Editing an antibody against a streptococcal copper chaperone

The target was a copper chaperone from Streptococcus: MEKTYHIDGLKCQGCADNVTKRFSELKKVNDVKVDLDKKEVRITGNPSKWSLKRALKGTNYELGAEI

The starting antibody Fv, with heavy (HC) and light (LC) chains each numbered sequentially: VH: QVQLVQSGAEVKKPGSSVKVSCKASGGTSYYHWIHWVRQAPGQGLEWMGGINMHSGYKDYNQRFKGRVTITADESTSTAYMELSSLRSEDTAVYYCARPGGTAGSYYAFEYWGQGTLVTVSS VL: DIVMTQTPLSLSVTPGQPASISCRSSQSLLDSFFGNDLHWYLQKPGQSPQLLIYFASKRASGVPDRFSGSGSGTDFTLKISRVEAEDVGVYYCMQTLKRPYTFGQGTKLEIK

All structures and outcomes here were computed rather than measured, so read every effect on binding as a prediction.

In round 1, HC W33Q, S55N, Y107H and F109L weakened the predicted association relative to the starting design, the first parent. HC Trp33 had hydrogen-bonded to the backbone of target Asn30, HC Ser55 to the same residue, and HC Tyr107 to target Asp31, while HC Phe109 had no consistent contact. The variant could not be placed reliably, leaving the cause unclear.

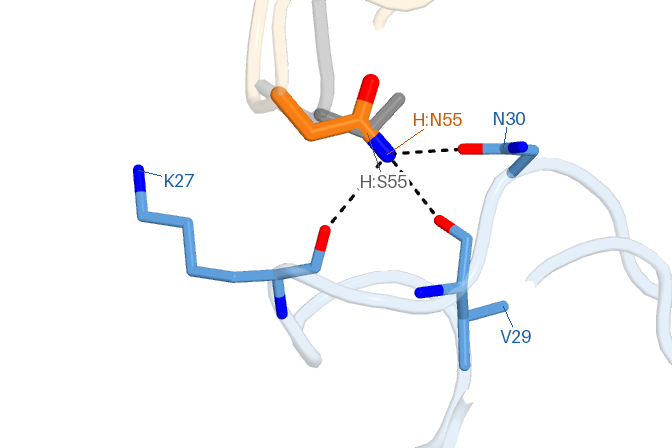
HC S55N near target Lys27, Val29 and Asn30, with the old side chain gray, the new one orange and target residues blue. Each close-up shows one of several predicted models, with close polar atoms joined by dashes; the text follows the consensus of the predictions, so the two can differ.

With HC G101L and A103Y, round 2 likely ranked above the parent as a binder, and both edits were kept. HC Tyr103 preserved alanine's backbone hydrogen bond to target Asp17, lay against target Gln13, Ala16 and Leu36, and hydrogen-bonded to that leucine's backbone. HC position 101 made no lasting contact either way. The larger ring plausibly covered surface that alanine could not reach, though neither edit was tested alone.

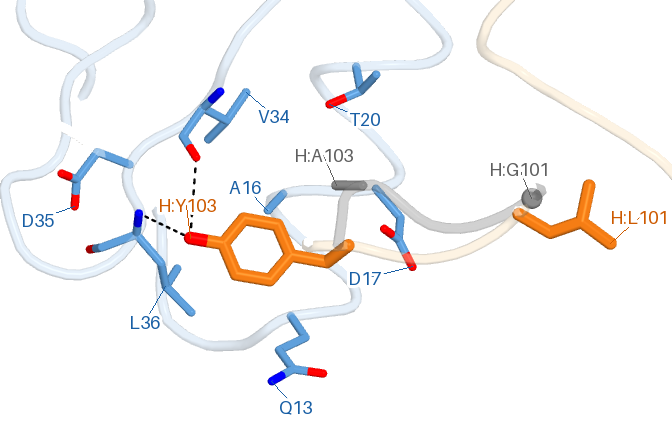
HC A103Y and G101L, with target Gln13, Ala16, Asp17 and Leu36.

Round 3 predicted that if HC Y103N and LC F33E were made, the antibody would bind far worse. Besides the new tyrosine, this removed LC Phe33, which had rested on target strands at Thr4, Lys33 to Asp35, and Glu40 to Arg42. No trustworthy pose emerged, but smaller polar groups probably sacrificed packing, and glutamate may have been repelled by target Asp35 and Glu40.

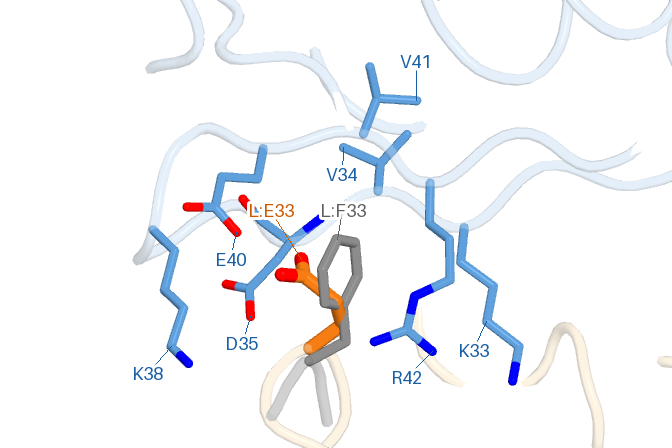
LC F33E laid onto the parent's pose, with target Lys33, Val34, Asp35, Glu40 and Arg42.

In round 4, HC Y106G and Y107F with LC D31S and F34V greatly weakened the modelled association relative to the parent. HC Tyr106 had hydrogen-bonded to target Asp17, LC Asp31 had formed a salt bridge with target Arg42, and HC Tyr107 and LC Phe34 had leaned on target Lys33. Lost bulk and charge could both have mattered, but the variant's placement was uncertain.

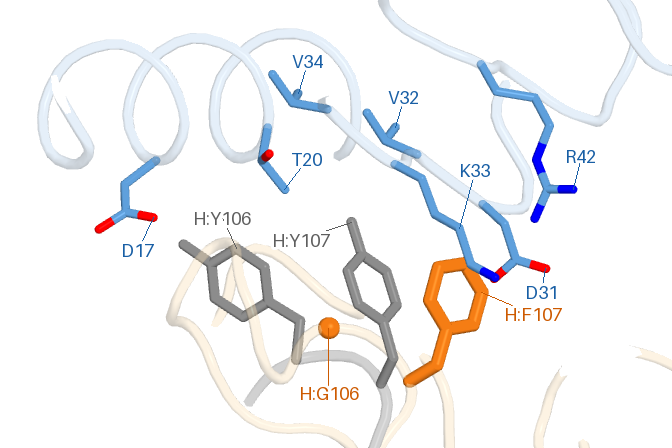
HC Y107F and Y106G, with target Asp17, Thr20, Asp31 and Lys33.

With HC G104T and Y107H, round 5 likely outranked the parent as a binder, and it became the new parent. The contacts did not explain why. HC position 104 had no regular partner before or after, and HC His107 only grazed target Asp31 where tyrosine had pressed against target Lys33. HC Tyr103 also lost its hydrogen bond to target Leu36.

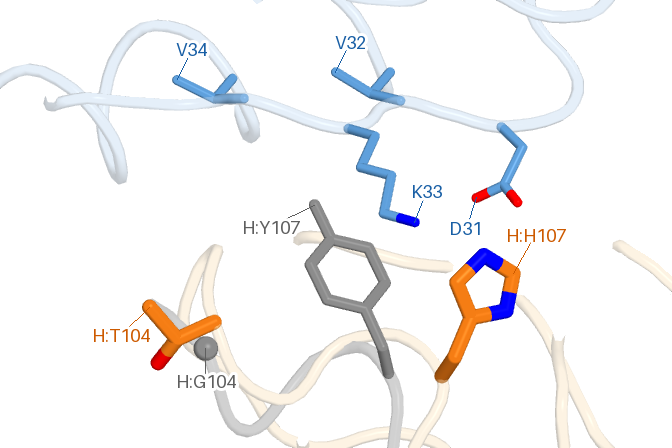
HC Y107H and G104T, with target Asp31 through Val34.

In round 6, making HC Y31N, Y103G and Y106R with LC D37V was predicted to leave binding far worse. In the parent, HC Tyr31 touched target Thr20, HC Tyr106 touched target Val32, and LC Asp37 paired with target Lys33. Losing that salt bridge and the broad packing of HC Tyr103 may have hurt, although no dependable pose showed it.

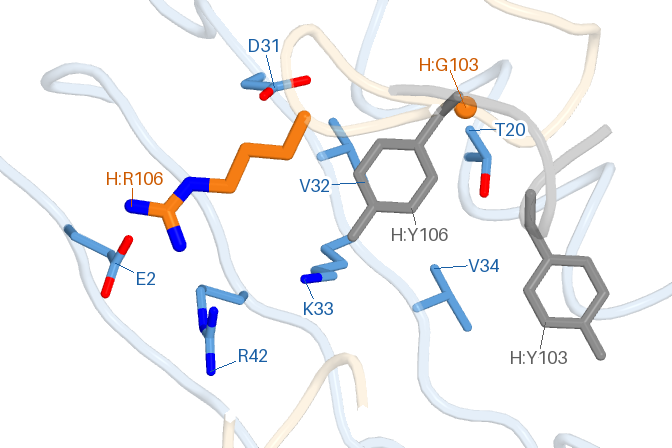
HC Y103G and Y106R laid onto the parent's pose, with target Thr20 and Asp31 through Val34.

In round 7, HC Y106E alone weakened the computed association relative to the parent. A ring resting on target Val32 gave way to a negative charge beside target Asp31, suggesting repulsion. LC Asp37 also lost its salt bridge to target Lys33, and LC Phe34 its contact with target Val34.

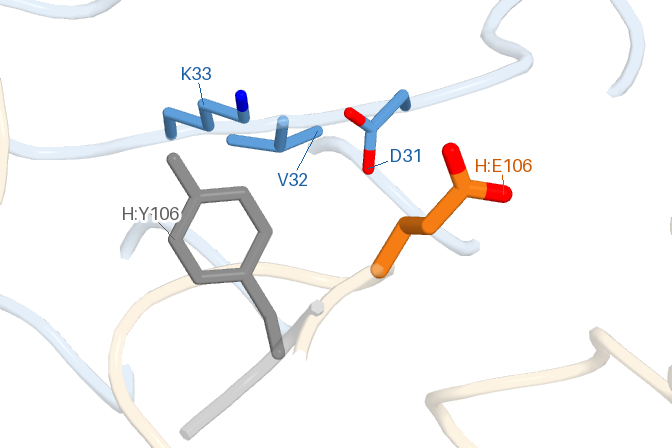
HC Y106E, with target Asp31, Val32 and Lys33.

With HC H32P and Y106R plus LC F34T and D37S, round 8 likely ranked far below the parent as a binder. HC His32 had hydrogen-bonded to the backbone of target Ser24, and both LC residues had engaged target Lys33. Proline may have distorted its loop while the LC edits loosened the hold on that lysine. Without a credible pose, the arginine's role stayed unknown.

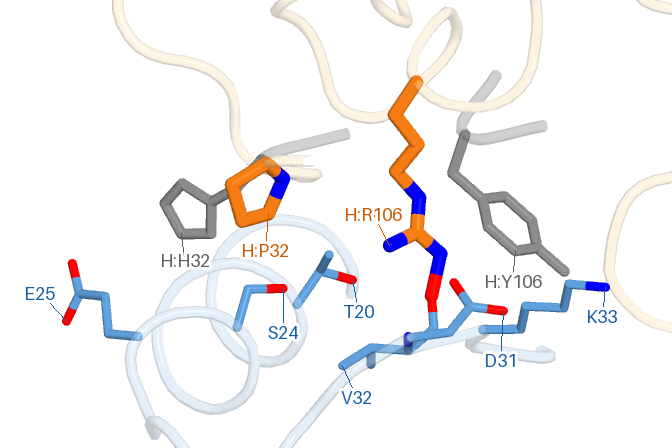
HC Y106R and H32P, with target Thr20, Ser24, Glu25 and Asp31.

Round 9 predicted that if HC S55W and T102K were made, the antibody would bind much worse. HC Ser55 had hydrogen-bonded to target Asn30, while HC Thr102 only brushed target Gln13 and Asp17. Tryptophan may have been too large for the serine's space, but the new contacts could not be established.

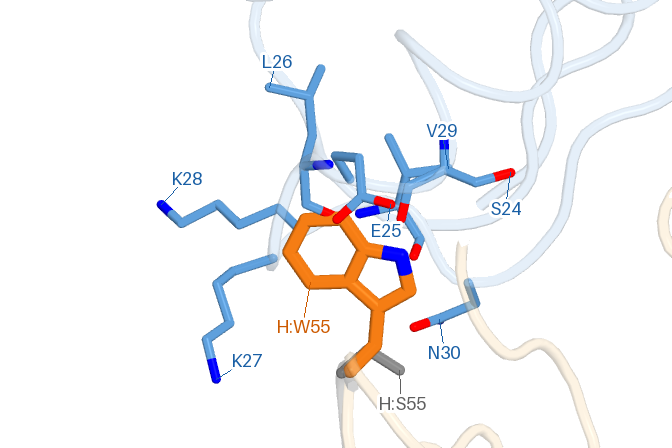
HC S55W laid onto the parent's pose, with target Ser24 through Asn30.

In round 10, HC Y31A, H32Y, W33Q and Y106R strengthened the predicted association relative to the parent, and all four were carried forward. Where tyrosine had simply touched target Val32, HC Arg106 hydrogen-bonded to that residue's backbone and to target Ser24, lay along target Thr20, and formed a salt bridge with target Asp31. Positive charge appeared to suit the spot where glutamate had fared poorly.

HC Tyr32 traded histidine's bond to target Ser24 for packing and a hydrogen bond with target Glu25. HC Gln33 kept the bond to target Asn30's backbone, while HC Ala31 gave up contact with target Thr20. Some bonds elsewhere disappeared, including HC Ser55's to target Asn30. Both W33Q and Y106R had appeared in losing combinations, a reminder that a group's result does not describe each member.

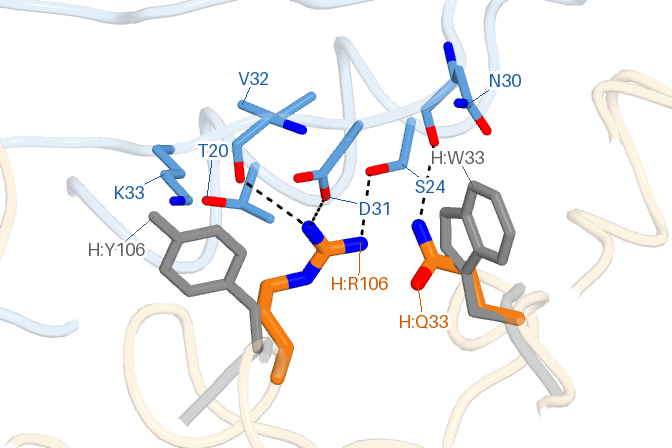
HC Y106R and W33Q, with target Thr20, Ser24, Asn30, Asp31 and Val32.

With HC Y30N and R106S, round 11 likely fell far below the parent as a binder. HC Tyr30 had covered Thr20, Lys21 and Ser24 on the target's helix. The pose was unresolved, but asparagine offered less surface, and serine lacked arginine's reach and charge.

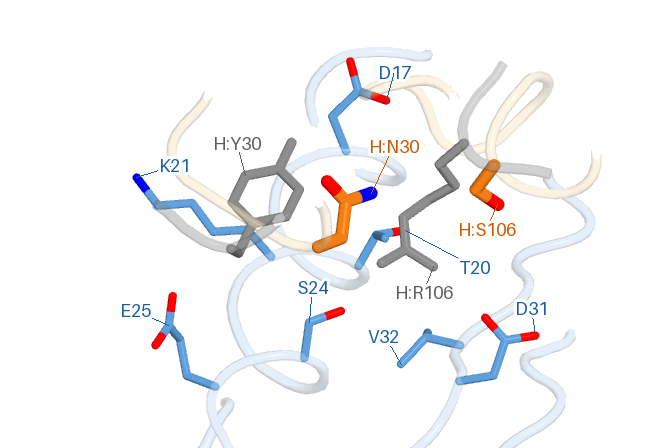
HC Y30N and R106S, with target Thr20, Lys21, Ser24 and Asp31.

In round 12, an antibody given HC Y32L and T104G was expected to bind far worse. Leucine could not reproduce HC Tyr32's hydrogen bond to target Glu25. HC Thr104 had no stable contact, though returning to glycine might have loosened its loop. No reliable pose supported either explanation.

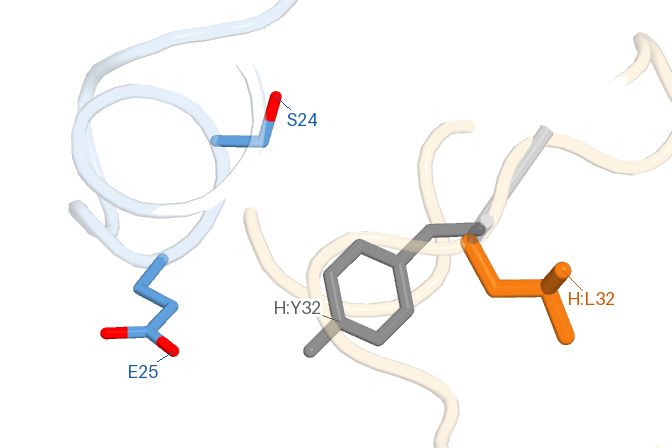
HC Y32L, with target Ser24 and Glu25.

In round 13, HC Y32L, S55N, Y103G and R106Y sharply weakened the modelled association relative to the parent. HC Ser55 had only skimmed the target by then, but the other edits removed side chains engaging target Glu25, the helix around Ala16, and Asp31. Those losses probably added up, though the variant found no convincing placement.

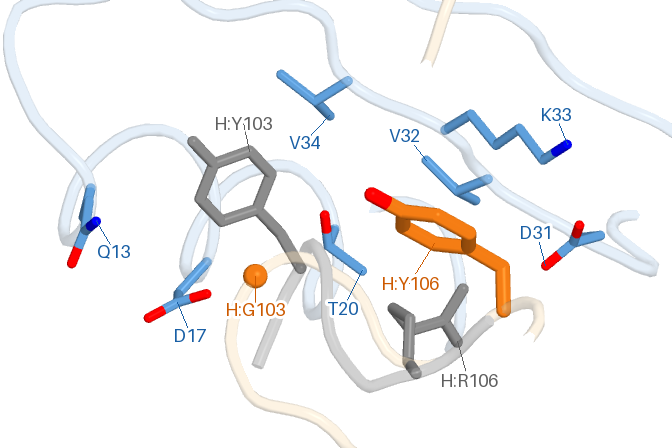
HC R106Y and Y103G laid onto the parent's pose, with target Gln13, Asp17, Thr20 and Asp31.

With HC R106T alone, round 14 likely ranked far below the parent as a binder. Threonine scarcely reached target Val32, and arginine's salt bridge and hydrogen bonds vanished. HC His107 also lost a hydrogen bond to target Val32's backbone, and LC Asp37 its pairing with target Lys33. New hydrogen bonds from HC Gln33 to target Asp31 and LC Ser32 to target Lys38 did not compensate. This single edit isolated arginine's value in this parent.

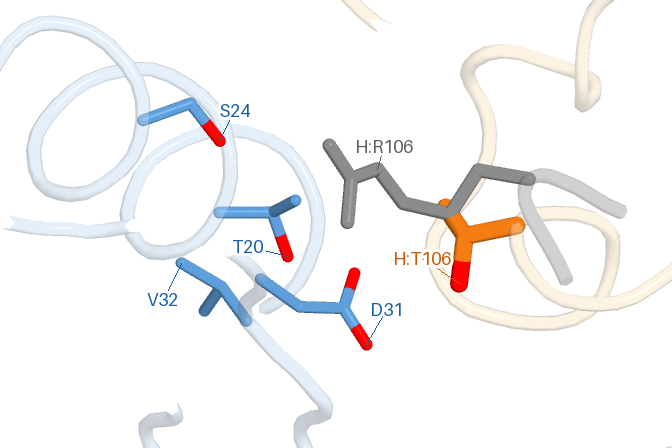
HC R106T, with target Thr20, Ser24, Asp31 and Val32.

Round 15 predicted that if LC R99K were made, the antibody would bind better, and the edit was kept. Both residues carried positive charge and neither consistently touched the target, so the contacts offered no explanation.

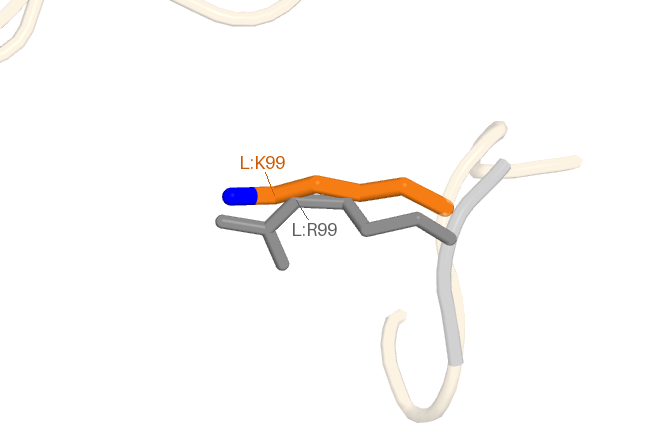
LC R99K, with no target residue near enough to draw.

The best design overall came from round 15: VH: QVQLVQSGAEVKKPGSSVKVSCKASGGTSYAYQIHWVRQAPGQGLEWMGGINMHSGYKDYNQRFKGRVTITADESTSTAYMELSSLRSEDTAVYYCARPGLTYTSRHAFEYWGQGTLVTVSS VL: DIVMTQTPLSLSVTPGQPASISCRSSQSLLDSFFGNDLHWYLQKPGQSPQLLIYFASKRASGVPDRFSGSGSGTDFTLKISRVEAEDVGVYYCMQTLKKPYTFGQGTKLEIK

It carried HC Y31A, H32Y, W33Q, G101L, A103Y, G104T, Y106R and Y107H, plus LC R99K. It was predicted to bind far better than the start, with moderate confidence in the modelled interface.

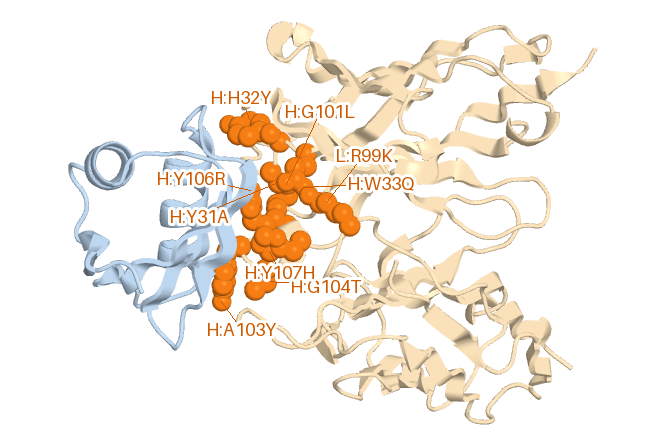
The final complex, with the target pale blue, the binder pale orange and side chains that differ from the start as orange spheres.

For this target, the predictions most clearly favored arginine at HC 106, long enough to link target Ser24, Asp31 and Val32. Around it they favored aromatic rings, although that evidence came from combined edits: HC Tyr103 and Tyr30 on the target's helix, HC Tyr32 at target Glu25, and LC Phe33 and Phe34 around target Lys33 and Val34. Acidic residues met the target's basic ones, LC Asp31 at Arg42 and HC Glu74 at Lys27, while HC Asn52, His54, Tyr57 and His107 supplied hydrogen bonds to the target's backbone.

The predictions disfavored an acidic or short side chain at HC 106. They also went against combinations that stripped those aromatic rings, removed the charge of LC Asp31 or Asp37, or placed proline at HC 32 or tryptophan at HC 55.